# Binding a cyclic nucleotide-binding domain-containing protein from Thalassiosira oceanica

A phenylalanine on one of the target's helices offers a binder its aromatic ring, with a lysine right beside it. The target is a cyclic nucleotide-binding domain-containing protein from Thalassiosira oceanica, possibly a single domain of it, and the binder is a 64-residue minibinder. All structures and binding effects here are predicted by computation, and none comes from an experiment.

Target sequence: MIQKRVSKGDAEAINHLAGQYFKGYLGLTKDIPRAIELWIEAAELGSVEAHYNLGFIYSVEEDKPRGIRHWQEAAMKGHVFSRHMLGNSEFNEGNCKLAVQHWMISAKLGCEHSLDNIKKMFIDGEATKAHYAEALRGYGDAVEETTSHQREKAKRLCV

Starting binder: MEELLKKAEKDPGSAEIAKEIIRYLLRNGPKSDREIELYDVVHKMLLVGPEKARKLMLEFLRSR

A model of the two together, with the target as the first chain:
Amino acid sequence: MIQKRVSKGDAEAINHLAGQYFKGYLGLTKDIPRAIELWIEAAELGSVEAHYNLGFIYSVEEDKPRGIRHWQEAAMKGHVFSRHMLGNSEFNEGNCKLAVQHWMISAKLGCEHSLDNIKKMFIDGEATKAHYAEALRGYGDAVEETTSHQREKAKRLCV
Amino acid sequence: MEELLKKAEKDPGSAEIAKEIIRYLLRNGPKSDREIELYDVVHKMLLVGPEKARKLMLEFLRSR
Repeated sequence: MIQKRVSKGDAEAINHLAGQYFKGYLGLTKDIPRAIELWIEAAELGSVEAHYNLGFIYSVEEDKPRGIRHWQEAAMKGHVFSRHMLGNSEFNEGNCKLAVQHWMISAKLGCEHSLDNIKKMFIDGEATKAHYAEALRGYGDAVEETTSHQREKAKRLCV
Repeated sequence: MEELLKKAEKDPGSAEIAKEIIRYLLRNGPKSDREIELYDVVHKMLLVGPEKARKLMLEFLRSR
């Protein structure tokens, strides 16, 4: 395979175009097979969001192994919702310990949905108090970082 | 689509019905802005737990 020197921004633009073909926006004729082709191309070019979208698509089309591989790729690149969906996938397979591991990672990256899932598992006796306390602390730190960054931007713009 | 929405009314928090709706939309394409909204709703339903998923679907159905 020839090594590609495509910027991440170009790959995400192709991912966005796929969404336009799916919905028929921007005067495009709606074309679902074309949208999927573009998402595959975007993922090959490194679009993290395209990997997430393909994971979702293959999962609902009952090609779960392919969907999981795409979510794994996106999650390895830090995609928060993909990590969350890996946790959901493990939970649906009955793998509660692995589900908690994925959800802990995602919650510490600021995923409210993963935090909610860990809370429910703690209430149900499937996760420990330590798991929930750690997830809550990590989630809080991630939200704090986001808020502080936004506050610094606002200070710069106002001053 | 009408039959899928009827199923959703009877069991609005169902992840399986949400998946059926997504499969329908992926195969047929959304045919209206309301069906684009439905896609976004059912996508969110698969991210959240059943109680929140139920609320999302009920709000969609009531908004007409």

Initially, binder helix 2 lies against target Phe22, Ile57 and Val60 through Glu62, while helix 3 runs from target Lys23 past Phe56 to Met85. Every change is made in the binder, and each design is compared with the parent sequence, meaning the best one so far.

## The faces of helices 2 and 3

The change p.Asp40Glu leaves predicted binding about the same. On binder helix 3, Asp40 only grazes target Lys23, whereas the longer glutamate forms a salt bridge with it. Elsewhere, binder Lys52 loses its bridge to target Glu112, which may offset the gain. Asp40 stays.

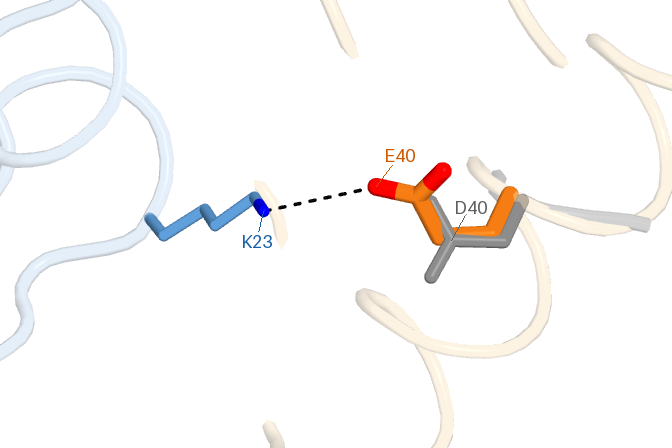
The change p.Asp40Glu, with the old side chain in gray, the new one in orange and target Lys23 in blue. The close-ups each come from a single predicted structure, whose polar contacts are dashed; the text counts only contacts that most of the models share.

For p.Leu46Tyr, the predicted effect is neutral. Leucine on helix 3 rests against target Phe56; tyrosine also reaches target Val60 and Met85, and its backbone hydrogen-bonds to target Asn88. Binder Tyr39 gains contact with target Phe56 too. A wider footprint need not improve a design, and the parent sequence is retained.

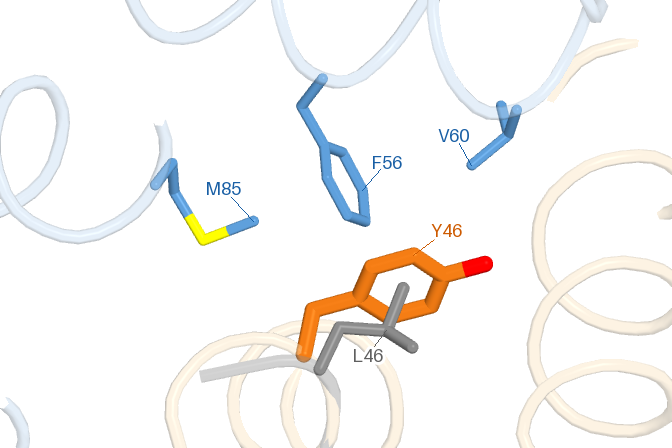
The change p.Leu46Tyr beside target Phe56, Val60 and Met85.

With p.Arg23Gln + p.Leu47Val, predicted binding is far weaker. In the parent sequence, Arg23 hydrogen-bonds to the backbone of target Val60 and pairs with target Glu62, while binder Leu47 nestles against target Phe81 and Met85. The new design cannot be placed reliably. Lost charge or shorter hydrophobic reach could be responsible.

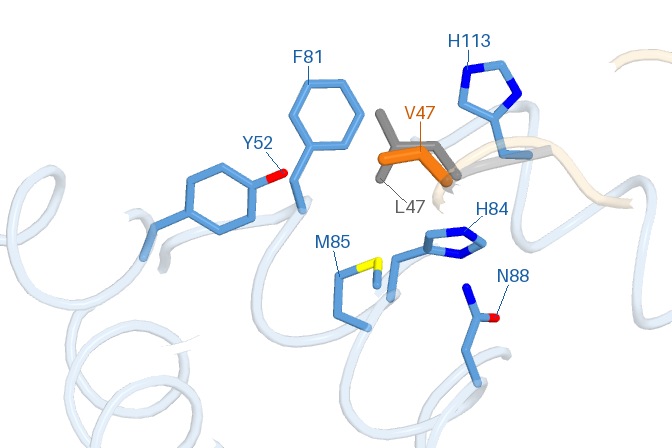
The change p.Leu47Val among target Phe81, His84 and Met85.

The change p.Ile22Thr is expected to enhance affinity. Isoleucine on helix 2 touches target Val60, and threonine touches both that residue and target Phe56. The smaller side chain may let the helix settle closer to this hydrophobic patch. Thr22 enters the parent sequence.

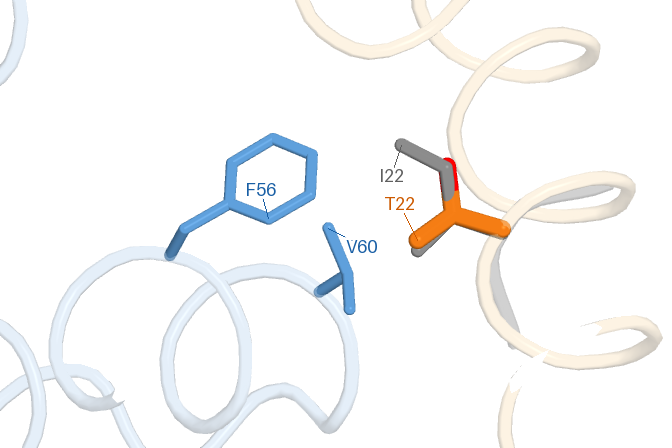
The change p.Ile22Thr facing target Phe56 and Val60.

## Helix 3 and the loop before it

Combining p.Pro30Phe + p.His43Pro + p.Leu47Phe has a strongly negative predicted effect. Beforehand, binder Pro30 meets target Phe22, binder His43 hydrogen-bonds to target Tyr52, and binder Leu47 lies on target Phe81 and Met85. Afterwards, no dependable arrangement emerges. Proline within helix 3 is a plausible culprit because it interrupts backbone hydrogen bonding, but its effect is not isolated.

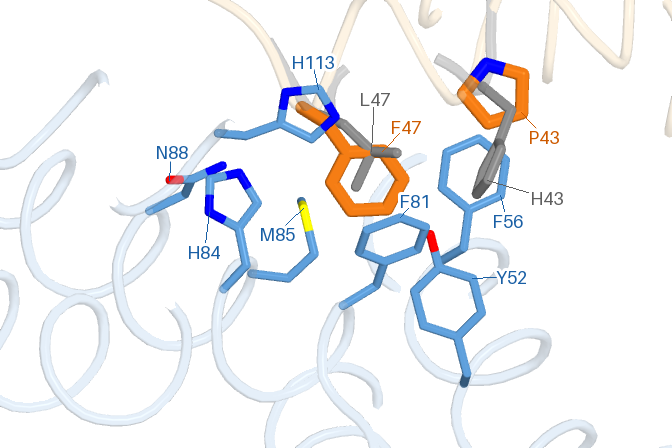
The changes p.Leu47Phe + p.His43Pro, laid onto the earlier pose, near target Tyr52, Phe56, Phe81 and Met85.

Predicted binding is weaker for p.Ile36Met + p.Tyr39Phe. Both sit on helix 3. Methionine keeps isoleucine's contact with target Lys23 but loses target Tyr25, and phenylalanine keeps tyrosine's contact with target Phe22 but loses target Phe56. Thinner packing against these rings may explain the result.

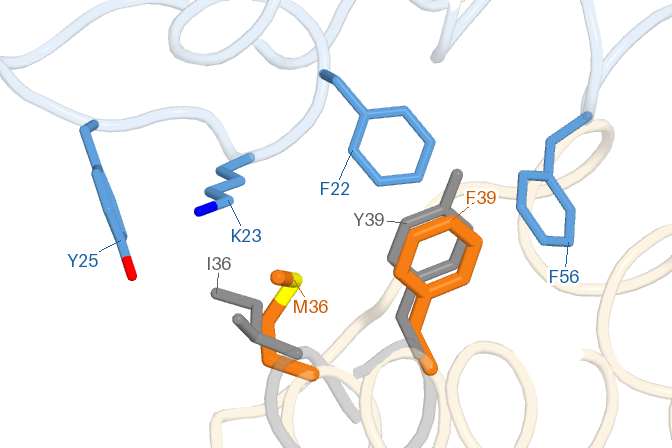
The changes p.Tyr39Phe + p.Ile36Met with target Phe22, Lys23, Tyr25 and Phe56.

The pair p.Gly29Ser + p.Lys31Arg is expected to reduce affinity greatly. The original loop residues only skim the target, as does the new serine. Arginine, however, presses against the likewise positive target Lys30, and binder Pro30 slips off target Phe22. Charge repulsion and the loss of glycine's flexibility are both reasonable suspects.

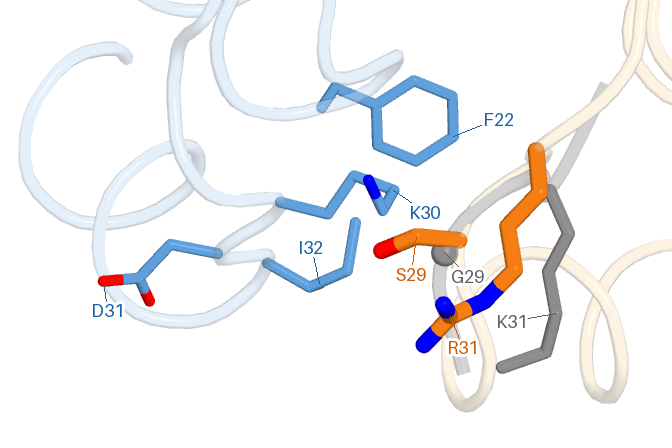
The changes p.Lys31Arg + p.Gly29Ser near target Phe22, Lys30 and Ile32.

For p.Pro30Met + p.Arg64Gln, the predicted effect is positive. Methionine preserves the loop's contact with target Phe22 and its backbone hydrogen bond to target Lys30, and adds packing against target Lys23. Binder Leu26 shifts from target Ile57 to Glu61. Neither residue at binder position 64 engages the target steadily, so methionine is the likelier contributor, though untested alone. Both changes are carried forward.

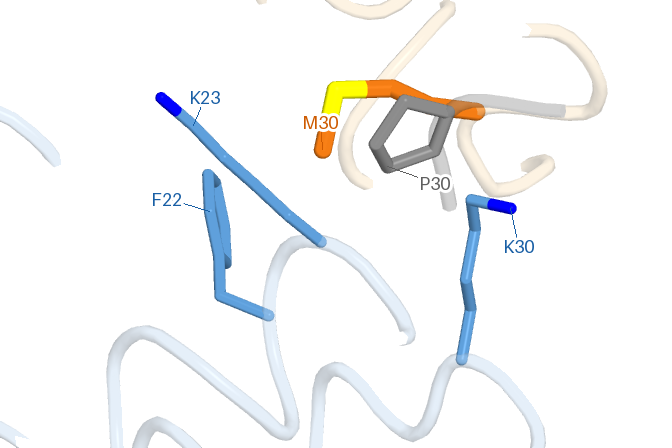
The change p.Pro30Met beside target Phe22, Lys23 and Lys30.

With p.Lys31Arg + p.Leu46Glu, predicted binding becomes much weaker. Binder Lys31 has no stable partner in the parent sequence, whereas binder Leu46 covers target Phe56. The new complex is too uncertain to read. Burying a carboxylate against an aromatic ring could be costly, and so could the loop arginine, which also appears in an earlier setback.

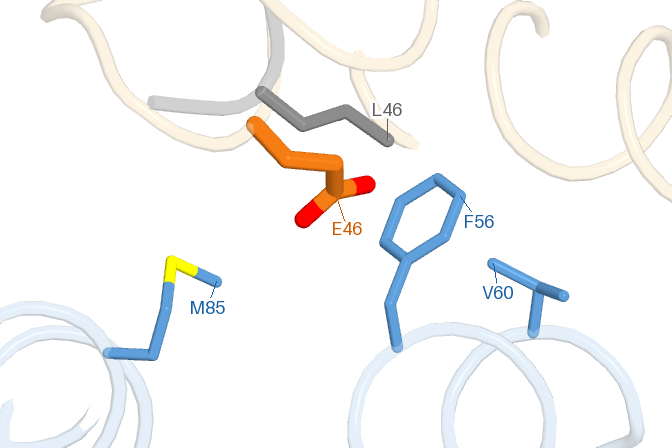
The change p.Leu46Glu facing target Phe56, Val60 and Met85.

The design p.Ile36Val + p.Tyr39Phe leaves expected affinity essentially level and is not adopted. Valine retains contact with target Lys23 but gives up target Lys30. This time phenylalanine, like tyrosine, reaches both target Phe22 and Phe56, suggesting that the hydroxyl is dispensable when the ring stays in place.

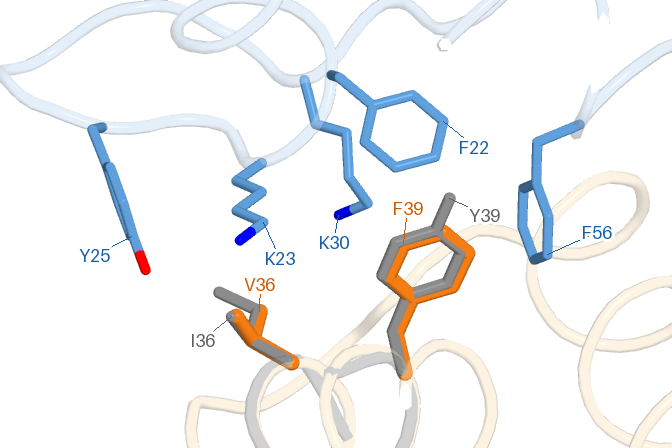
The changes p.Tyr39Phe + p.Ile36Val with target Phe22, Lys23, Lys30 and Phe56.

## The target's acidic edges

The change p.Arg27Asn is expected to reduce affinity. Arginine on helix 2 forms a salt bridge with target Glu61, which the short, neutral asparagine scarcely reaches. Losing positive charge near an acidic patch may matter, as may asparagine's poorer fit to a helix.

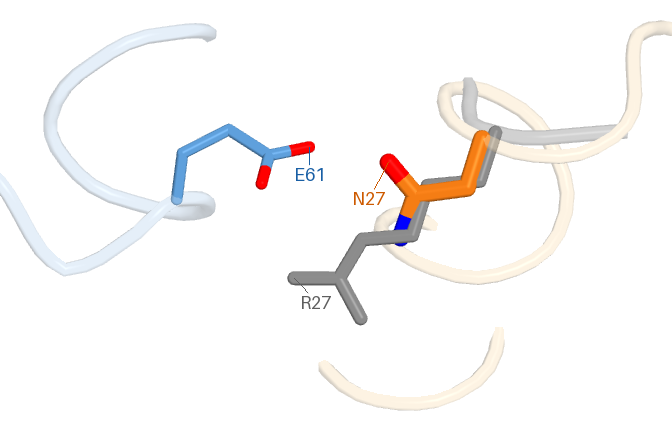
The change p.Arg27Asn opposite target Glu61.

Predicted binding hardly moves with p.Val48Thr + p.Lys52Glu. In the loop after helix 3, valine's packing against target His113 dwindles to a light touch by threonine. On helix 4, glutamate abandons lysine's salt bridges to target Glu112 and Asp116. This edge appears to contribute little, and the parent sequence stands.

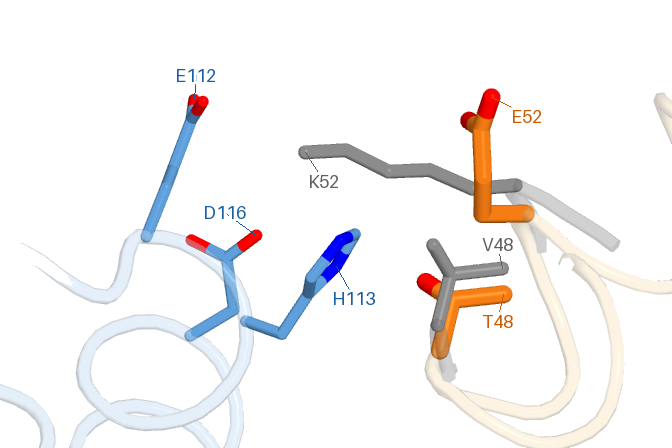
The changes p.Lys52Glu + p.Val48Thr near target Glu112, His113 and Asp116.

For p.Arg23Trp + p.Leu26Ala, the predicted effect is large and negative. These helix 2 changes remove the arginine that holds target Val60 and Glu62 and the leucine that lies against target Phe22 and Glu61. No trustworthy binding geometry results. Both designs that replace binder Arg23 fare badly, although each includes another change.

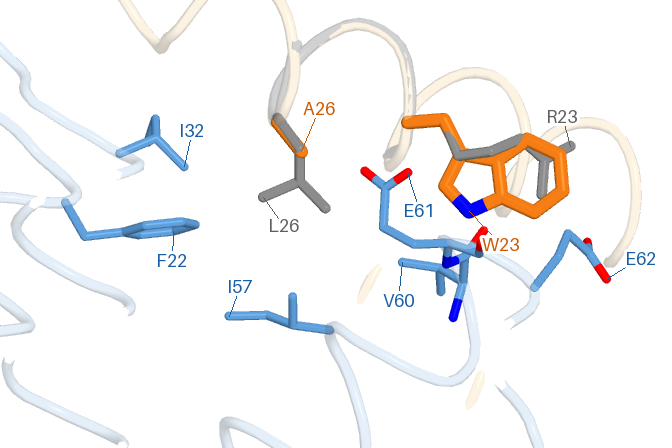
The changes p.Arg23Trp + p.Leu26Ala, laid onto the earlier pose, with target Phe22, Val60, Glu61 and Glu62.

The change p.Arg27Lys makes no appreciable difference to predicted binding. Lysine loses arginine's salt bridge to target Glu61 and finds no lasting contact, so that bridge alone cannot explain the asparagine result. A nearby positive charge or a long, helix-friendly side chain may suffice. Binder Arg27 remains.

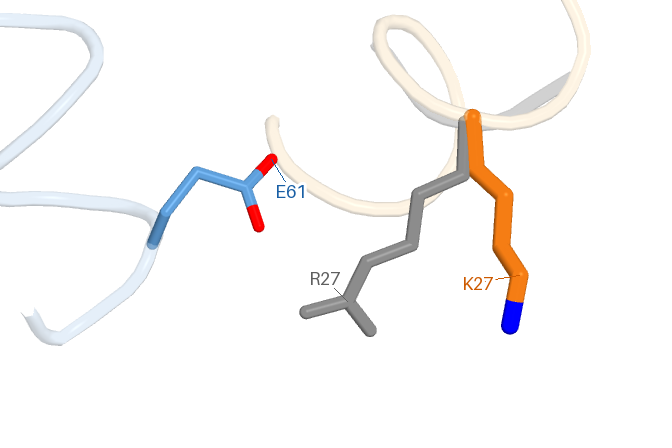
The change p.Arg27Lys opposite target Glu61.

## Around the target's aromatic rings

Predicted binding is stronger with p.Lys7Glu + p.Ile36Val + p.Lys44Glu. Valine keeps isoleucine's contact with target Lys23 and loses target Lys30. Binder positions 7 and 44, on helices 1 and 3, have no persistent target partner before or after. The contacts do not explain the gain, though the binder's more negative overall charge might contribute. All three changes join the parent sequence.

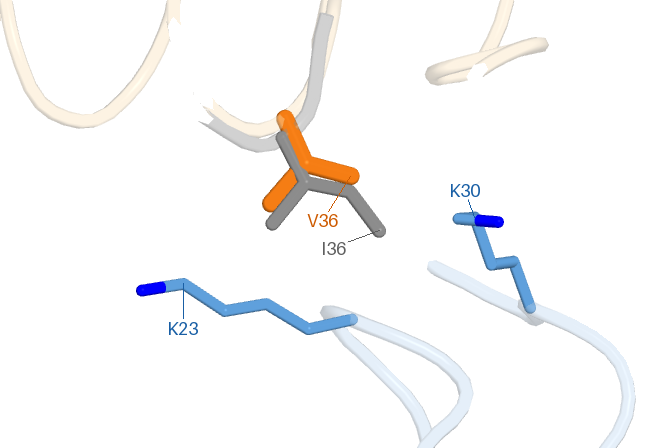
The change p.Ile36Val beside target Lys23 and Lys30.

The change p.Leu26Gln has a negative predicted effect. Leucine's packing against target Phe22 gives way to hydrogen bonds with target Glu61 and the backbone of target Ile57. Binder Lys19 gains contact with target Val60, but binder Arg23 loses its packing there and its bridge to target Glu62. The new polar bonds apparently do not repay these losses.

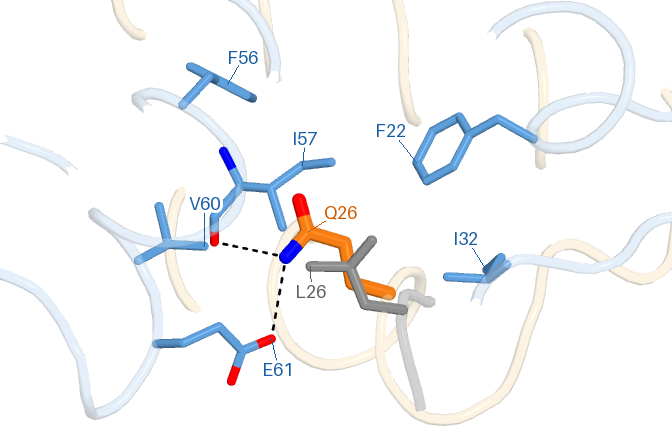
The change p.Leu26Gln among target Phe22, Ile57, Val60 and Glu61.

With p.His43Lys, predicted binding is weaker. Both side chains extend from helix 3 onto target Tyr52 and Phe56, but lysine hydrogen-bonds to target Asn53 instead of Tyr52. Histidine's flat, polar ring probably suits these aromatic neighbours better than a flexible, charged chain.

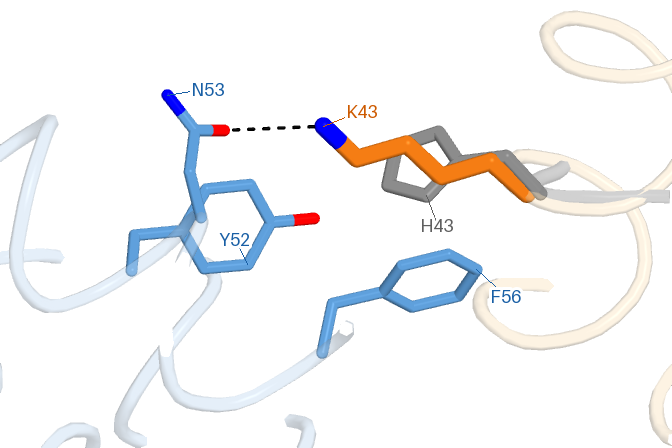
The change p.His43Lys with target Tyr52, Asn53 and Phe56.

Together, p.Leu25Phe + p.Val36Arg are expected to enhance affinity. Valine simply rests on target Lys23, whereas arginine lies along target Lys23 and Tyr25 and hydrogen-bonds to the target backbone at Lys23 and Gly24. Position 25 on binder helix 2 only brushes target Ile32 either way. Binder Leu26 gains target Ile57 and binder Tyr39 gains target Lys23, while binder Met30 loses target Lys30. Arginine's reach and hydrogen-bond donors offer a plausible explanation, but phenylalanine may also contribute. Both are kept.

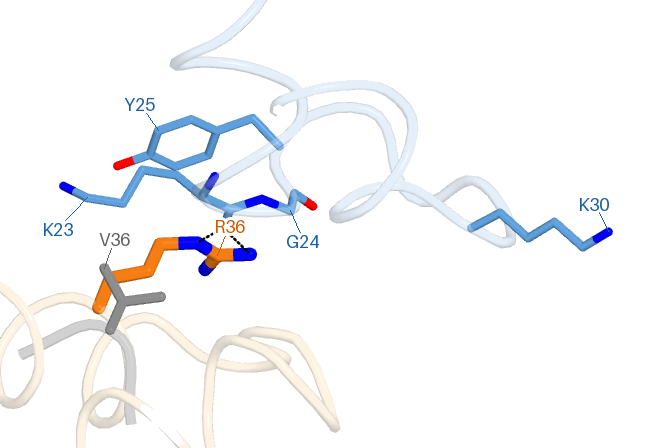
The change p.Val36Arg beside target Lys23, Gly24 and Tyr25.

For p.Phe25Ile + p.Met30Pro + p.Arg36Ile, predicted binding is far weaker. Binder Ile36 still touches target Lys23 and Tyr25 but cannot make arginine's hydrogen bonds. Proline engages target Lys30 in place of methionine's partners, Phe22 and Lys23, and binder position 25 remains marginal. Binder Tyr39 and Asp40 also lose target Lys23, and binder Leu26 loses target Glu61, suggesting that the whole region loosens.

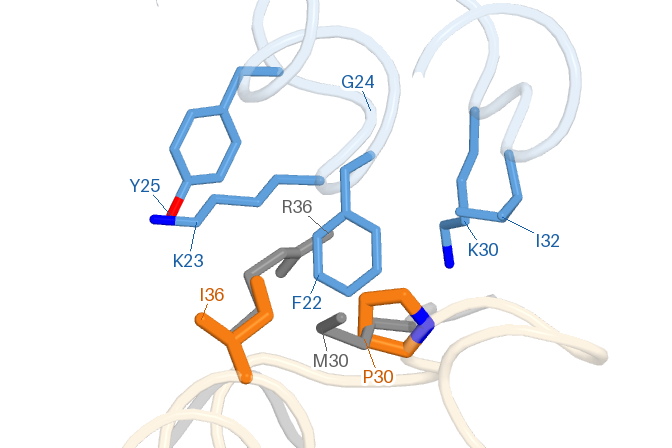
The changes p.Arg36Ile + p.Met30Pro near target Phe22, Lys23, Tyr25 and Lys30.

## The interface as a whole

The best design carries p.Lys7Glu + p.Ile22Thr + p.Leu25Phe + p.Pro30Met + p.Ile36Arg + p.Lys44Glu + p.Arg64Gln relative to the start. Its predicted binding is far stronger, and its interface is modelled with confidence.

Final binder: MEELLKEAEKDPGSAEIAKEITRYFLRNGMKSDRERELYDVVHEMLLVGPEKARKLMLEFLRSQ

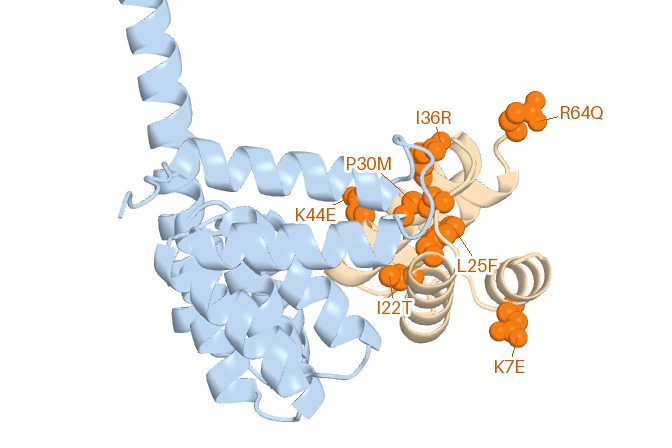
The final complex, with the target pale blue, the binder pale orange and side chains that differ from the start as orange spheres.

The predictions favor a binder that covers target Phe22, Phe56 and Val60 and makes polar contacts around them. On binder helix 2, that means a compact threonine at 22, a hydrophobic leucine at 26, arginine or lysine at 27 and probably arginine at 23. On helix 3, they favor an aromatic ring at 39, histidine at 43, leucine or tyrosine at 46 and probably leucine at 47. Around target Lys23, the long side chains of binder Met30 and Arg36 appear preferred, though both arrive with other changes.

The predictions disfavor binder Gln26, Asn27 and Lys43 individually. Combined changes also argue for caution with proline inside helix 3, an acid facing target Phe56 and arginine beside target Lys30. Salt bridges to target Glu112 and Asp116 seem optional, so the predicted priority is to preserve the packing on the target's central aromatic rings and the hydrogen bonds that border it.